# Designing a minibinder against an Actinomycetes glutaredoxin

Target, glutaredoxin from Actinomycetes: MTSSPITGTTTATITLVVSSGCHFCRDAQDALEEIGHDFPIQVRSIDLRSREGLRLAQQFRASMSPLVLVDGQFLSAGRLPRGKLRAVLSARAAQARTAS

Starting binder: NLEKEIDKELKKLEKLLKKYNKLVKELYKNLPDPGGIYIEPFLGNVKVVRYYADGDYEELVTVDYKNEKKLKKDLKKLRKTSKKVRKEIKELEQ

The two are predicted to dock like this:
Amino acid sequence: MTSSPITGTTTATITLVVSSGCHFCRDAQDALEEIGHDFPIQVRSIDLRSREGLRLAQQFRASMSPLVLVDGQFLSAGRLPRGKLRAVLSARAAQARTAS
Amino acid sequence: NLEKEIDKELKKLEKLLKKYNKLVKELYKNLPDPGGIYIEPFLGNVKVVRYYADGDYEELVTVDYKNEKKLKKDLKKLRKTSKKVRKEIKELEQ
């Protein structure tokens, strides 16, 4: 048993649209595994060439893999920015604690 | 033809970038998102992208193989990029 996610927040849904030959797709999975130790996340992996994958890539005008969404909102395309993701998840957690 | 020349230049650049990124990673090995330059395939096309440590990036070249009119310009940009990377490698080795 390792450290628990931050208590009192709901699980963020991370959508990861991946492709074969993708330079940073494994890096993104590694980043999400690491960040999951500190924040409650659930990862949905979608193949870029699937119907949903192509639709998401078009919707968000993605031109690099992987495409990363947090709760359905665009985070990045290409190399997953670890610092930006942590900042987004921290802000989400802080807002959950202060909302009434 | 231009596609073969582009593919050849991309192979040369890939070798340079392996060395470049290794030097950058060693210099900044304690940063979670160190800078670097990468060749990114996407749906049959290719981008050359510079990532910065702060999470920003810059697209240096986009090769769209279906846009024949642009391929000569893309090849020139690739050759300029290879020259720049080679120069930056020499600077990092000093």

All structures and binding outcomes described here were computed, and none was measured.

## The binder's first strand and the loop before it

The first candidate combined Tyr38 to Met, Glu40 to Gln and Tyr57 to Ile. With these edits introduced, predicted affinity fell sharply. In the starting design, which served as the reference, Tyr38 lay against target His23 and Phe24, Glu40 against Phe24, and Tyr57 in the third strand against target Met64. The candidate could not be placed reliably on the target. Removing two aromatic rings may have cost important surface contact, but no single edit could be blamed.

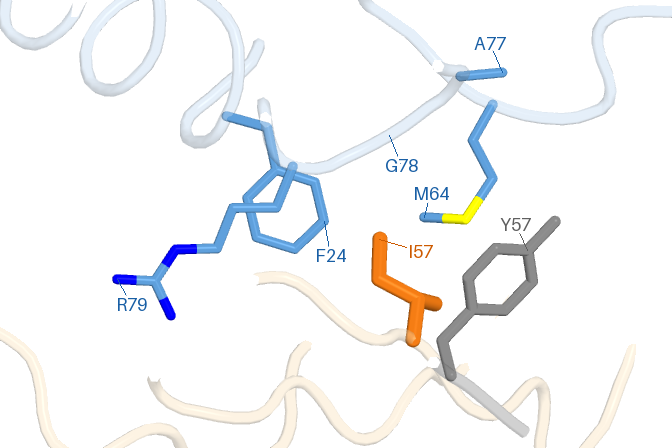
Tyr57 to Ile near target Phe24, Met64 and Arg79, with the old side chain gray, the new one orange and target residues blue. The close-ups each come from a single predicted structure, whose polar contacts are dashed; a bond that most other predictions lack is treated as absent in the text.

The Glu40 to Met mutant was expected to bind much as the reference did. The flexible, nonpolar methionine kept the contact with target Phe24 and also reached Met64. However, binder Asp33 switched its salt bridge from target Arg82 to Arg79, and binder Pro34 lost its backbone hydrogen bond to Arg79. Gains and losses may have canceled, and the edit was set aside.

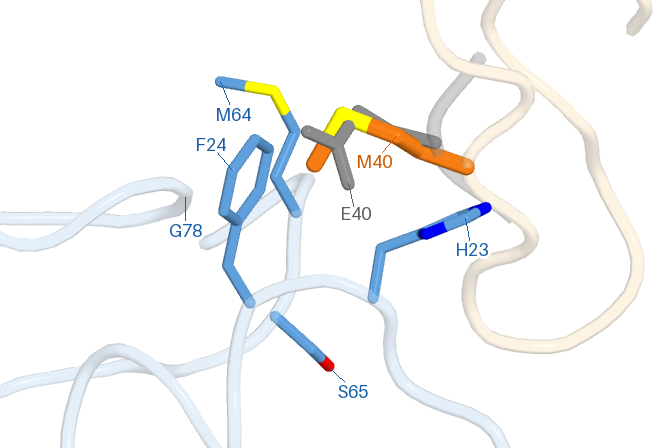
Glu40 to Met beside target His23, Phe24 and Met64.

Pro32 to Asp, in the loop before the first strand, had a neutral influence on predicted binding. Like proline, aspartate only grazed target Arg82, so the added negative charge found no firm partner. The reference stood.

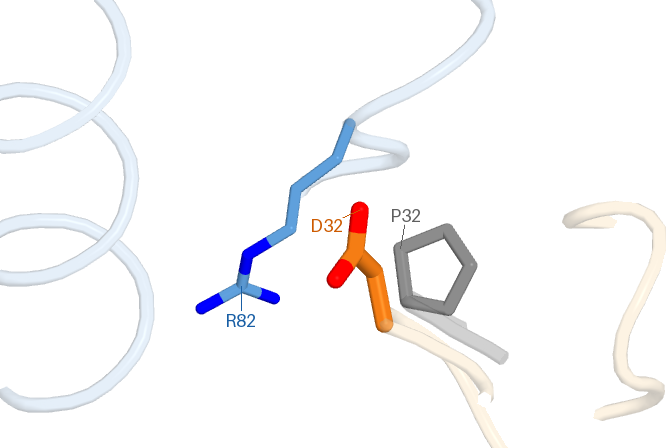
Pro32 to Asp near target Arg82.

When introduced into the first strand, Tyr38 to His improved predicted binding. The smaller ring still rested against target His23 and Phe24 and now made a hydrogen bond to His23, which binder Glu40 also came to touch. Pairing ring contact with a polar bond plausibly outweighed the loss of the Asp33 salt bridge to target Arg82 and of the Leu43 contact with target Leu54. This candidate became the reference.

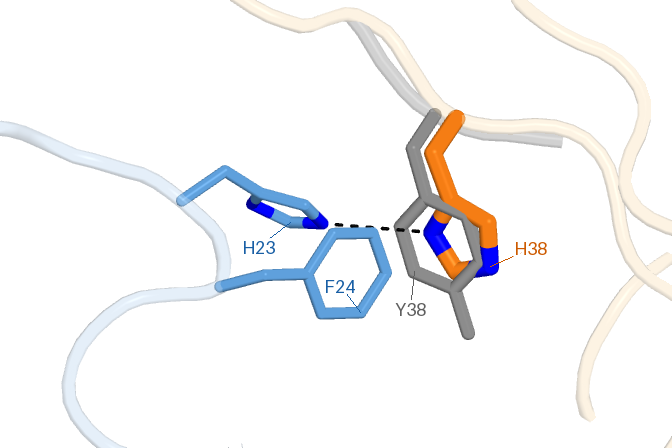
Tyr38 to His beside target His23 and Phe24.

## Loops around the binder's sheet

Carrying Asn67 to Asp, the binder was predicted to bind less readily. Neither residue at this loop position made lasting contact with the target. Binder Glu40 slipped away from target His23, but the contacts did not reveal how the edit could cause this. It was dropped.

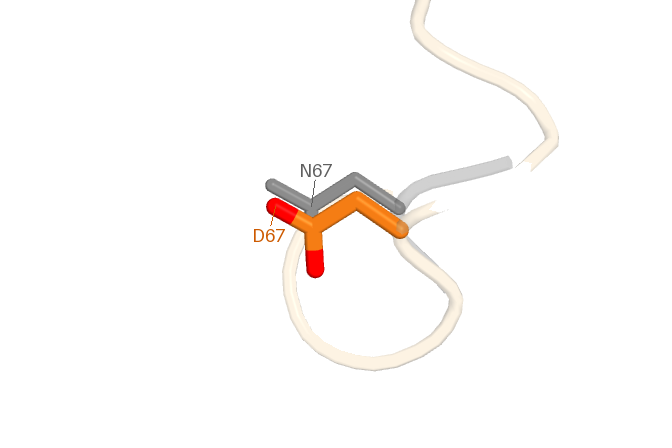
Asn67 to Asp, with no target residue close enough to show.

With Pro32 to Glu introduced, predicted affinity fell. Proline had only brushed target Arg82 and Gly83, whereas glutamate lay along Arg82 and formed a salt bridge with Arg86. Binder Glu40 again lost touch with target His23. A new ion pair thus did not guarantee a gain, and the reference was retained.

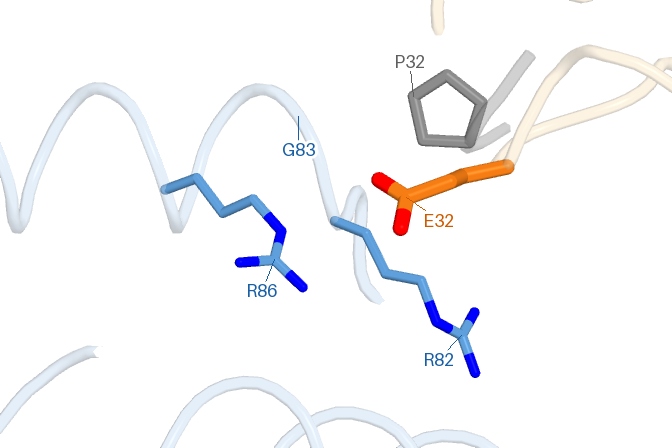
Pro32 to Glu near target Arg82, Gly83 and Arg86.

The mutant combining Leu43 to Lys, Asp54 to Leu and Glu59 to Pro was expected to bind far less avidly than the reference. Loop residue Leu43 had touched target Leu48, Glu59 in the third strand had hydrogen-bonded to target Ser63, and loop residue Asp54 had no regular partner on the target. No dependable binding mode emerged, and the candidate was discarded. A charge beside leucine and a proline within a strand were both plausible causes.

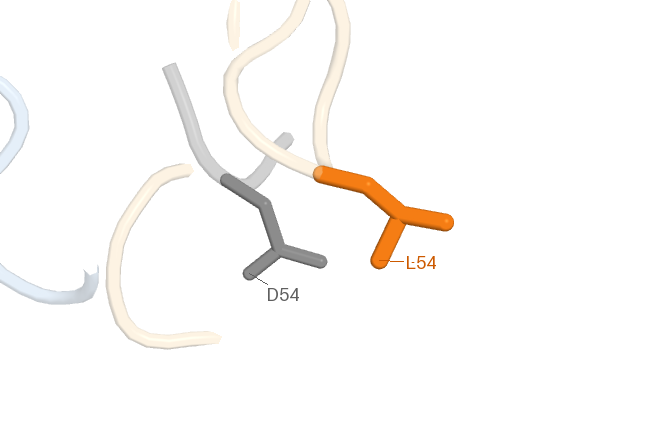
Asp54 to Leu, with the variant laid onto the earlier pose and no target residue close enough to show.

Together, Asn30 to Asp, Pro32 to Glu, Glu40 to Met and Lys77 to Glu favored binding in the prediction. Glu32 again met target Arg82 and paired with Arg86, despite lying near the like charge of target Glu34. Met40 spanned target His23, Phe24 and Met64. Loop position 30 and helix position 77 made no steady contact, though their added negative charge may have suited the arginine-rich site.

The gain came even though binder Val49 left target Met64, and binder Tyr52 and Glu59 lost their hydrogen bonds to target Arg79 and Ser63, respectively. Neither Glu32 nor Met40 had helped alone, so the credit belonged to the set. All four edits entered the reference.

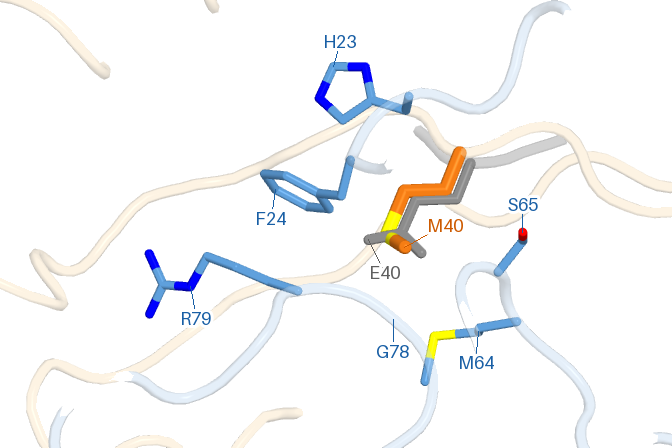
Glu40 to Met among target His23, Phe24, Met64 and Gly78.

## The binder's later strands and second helix

When introduced together, Thr62 to Leu, Asp64 to Tyr and Thr81 to Ile had no appreciable effect on predicted binding. These positions, in the third strand, the following loop and the second helix, did not engage the target before or after. Binder Lys47 gained a hydrogen bond to target Ser63, while Met40 lost contact with target His23. The edits were not kept.

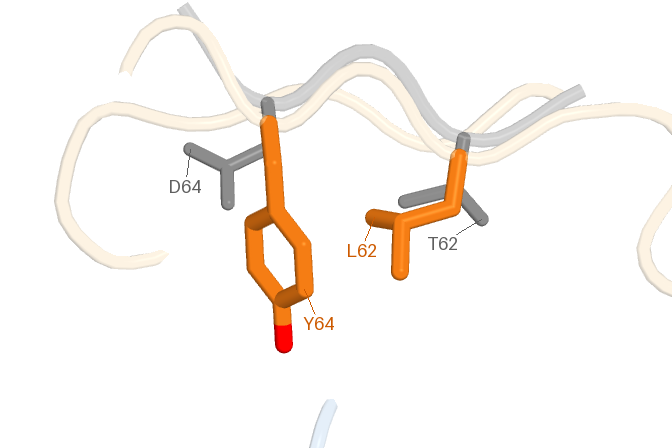
Thr62 to Leu and Asp64 to Tyr, with no target residue close enough to show.

Carrying Tyr51 to Val, the binder was predicted to bind far less readily. This second-strand tyrosine had lain against target Phe24 and Arg79 and hydrogen-bonded to the Arg79 backbone. With valine, the complex could not be modeled with confidence. Valine is short and lacks both ring and hydroxyl, so this lone edit suggested that Tyr51 was an anchor. Tyrosine stayed.

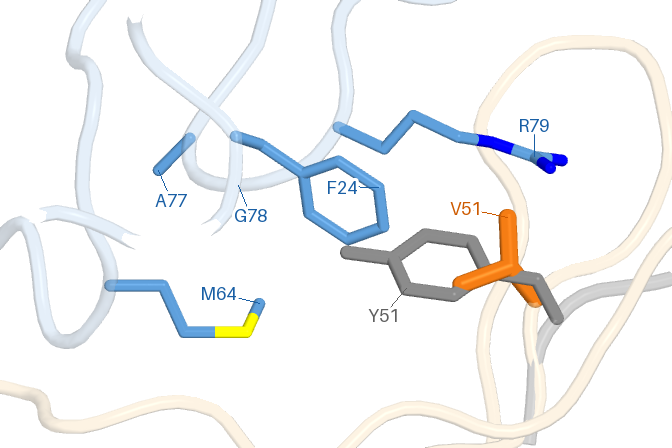
Tyr51 to Val near target Phe24 and Arg79, with the variant laid onto the earlier pose.

With Thr81 to Ile introduced alone, predicted affinity held steady. Neither side chain at this helix position engaged the target, and the reference was unchanged.

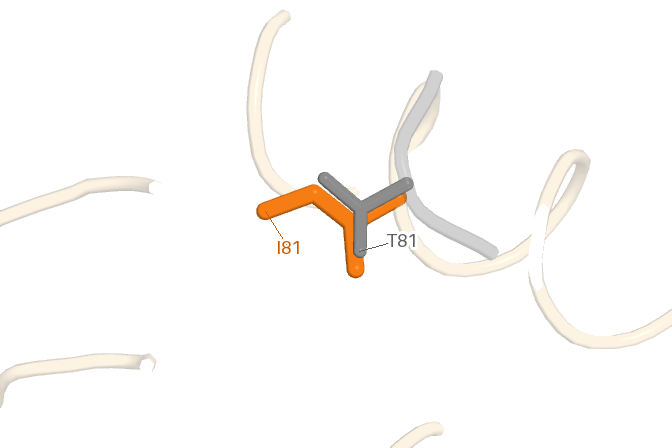
Thr81 to Ile, with no target residue close enough to show.

The Thr62 to Leu mutant was expected to bind about as avidly as the reference. Position 62 remained outside the interface. The hydrogen bond from binder Lys47 to target Ser63 reappeared without evident benefit, and the edit was left behind.

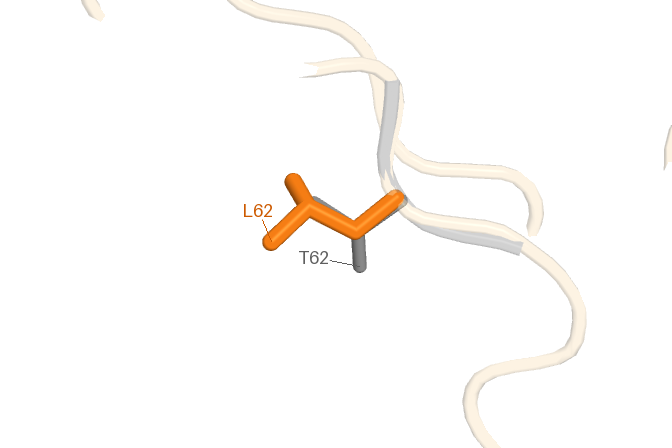
Thr62 to Leu, with no target residue close enough to show.

## The loop facing target Arg82 and other binder positions

Asp33 to Glu disfavored binding in the prediction. Aspartate had nestled against target Pro81 and Arg82, hydrogen-bonding to the backbone of Arg82 and Gly83 at the start of a helix. Glutamate kept its hold on Arg82 and added a salt bridge there, but lost Pro81 and Gly83. Binder Glu32 also lost its pairing with target Arg86, although Leu43 regained target Leu54. The shorter aspartate probably fitted the helix end better, and it was retained.

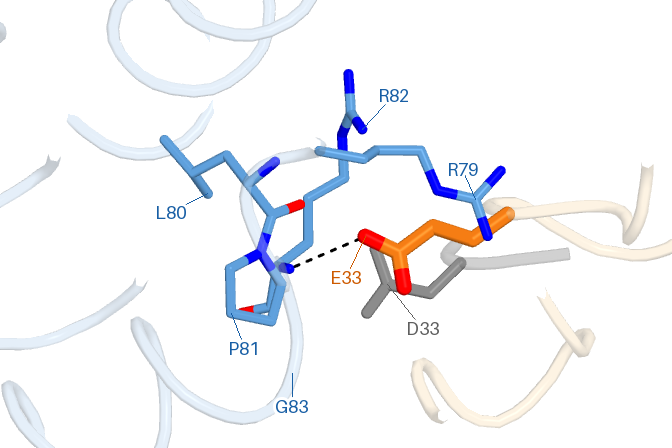
Asp33 to Glu beside target Pro81, Arg82 and Gly83.

When combined, Leu31 to Asp, Asn67 to Asp and Thr81 to Ile left predicted binding essentially unchanged. None of these loop and helix positions held a target contact, and the edits were not adopted. The earlier penalty with Asp67 therefore appeared to depend on context.

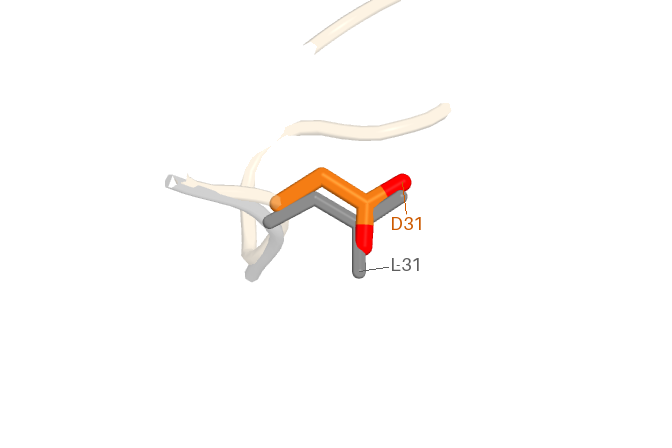
Leu31 to Asp, with no target residue close enough to show.

Carrying Val61 to Ile, the binder was predicted to bind as before. This conservative edit in the third strand neither made nor broke a target contact, and the reference stood.

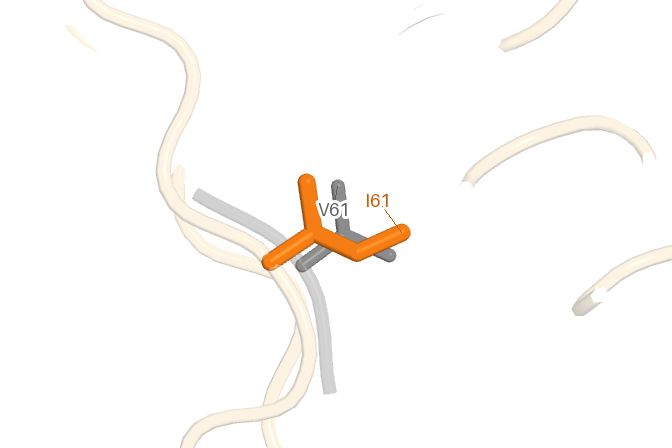
Val61 to Ile, with no target residue close enough to show.

With Glu32 to Leu, Pro34 to Thr, Ile39 to Phe and Phe42 to Tyr introduced, predicted affinity fell steeply. In the reference loop, Glu32 had paired with target Arg86 and the Pro34 backbone had bonded to target Arg79. In the first strand, Ile39 had skimmed target His23, while Phe42 sat among target Leu48, Ala62, Ser63, Met64 and Ser65. The candidate found no convincing placement and was discarded. Lost charge, a looser loop or a hydroxyl crowding the Phe42 site could each have contributed.

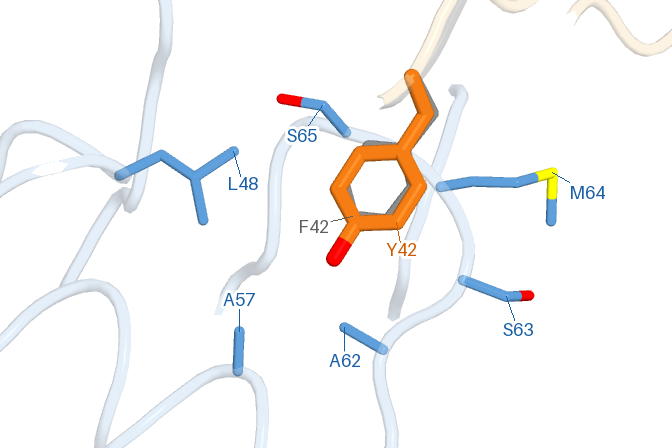
Phe42 to Tyr among target Leu48, Ala62, Ser63, Met64 and Ser65, with the variant laid onto the earlier pose.

The mutant combining Glu5 to Lys, Lys25 to Asn and Gly35 to Pro was expected to bind more avidly than the reference. Positions 5 and 25 in the first helix and position 35 in the loop made no steady target contact, but binder Met40 now also reached target Gly78. Proline may have stiffened the loop, although no edit was tested separately and the contacts explained little. All three were carried forward.

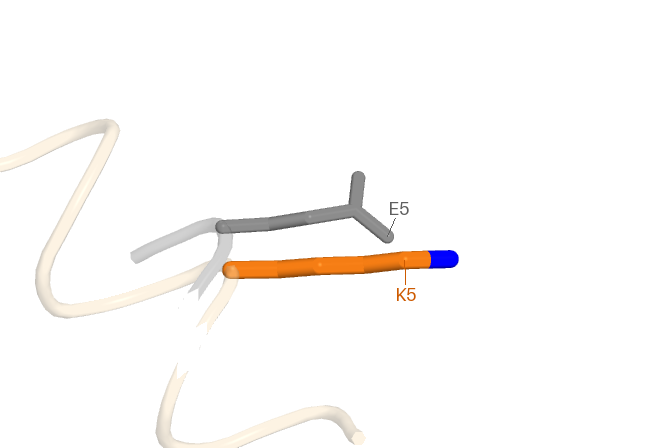
Glu5 to Lys, with no target residue close enough to show.

## The complex as a whole

That last candidate was the best overall, with a confidently modeled interface and predicted binding far better than at the start.

Final binder: NLEKKIDKELKKLEKLLKKYNKLVNELYKDLEDPPGIHIMPFLGNVKVVRYYADGDYEELVTVDYKNEKKLKKDLKELRKTSKKVRKEIKELEQ

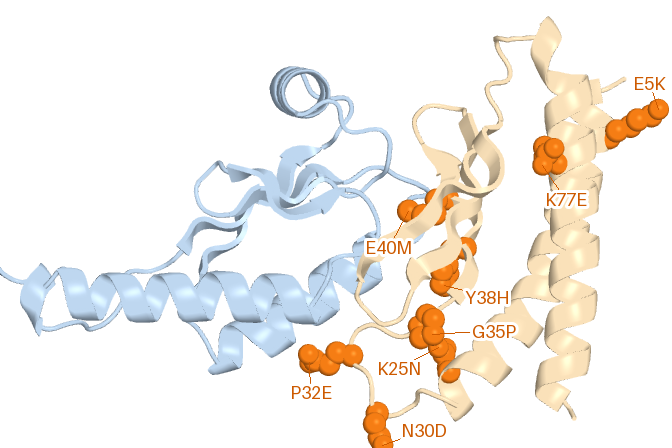
The final complex, with the target pale blue, the binder pale orange and side chains that differ from the start shown as orange spheres.

## What this target wants

The predictions favored a binder sheet covering target His23, Phe24 and Met64. Binder position 51 was best left as tyrosine, whose ring and hydrogen bond served Phe24 and Arg79. Position 38 favored histidine, a ring able to bond to His23. Methionine at 40 bridged this patch but was part of a gain only alongside other edits. Binder Phe42 and Leu43 supplied nonpolar contact with target Leu48, while Phe42, Lys47 and Tyr57 flanked Met64, though none was tested alone.

At the target's Arg79 to Arg86 segment, the predictions favored a short aspartate at binder position 33, with the Pro34 backbone bonded to Arg79. Glutamate at 32 reached Arg86 but was favored only in combination. The models argued against shrinking Tyr51 to valine, lengthening Asp33, or replacing several contact residues at once with ones of different shape or polarity. Extra hydrophobic bulk away from the interface brought no predicted gain, and a new salt bridge alone was no assurance of one.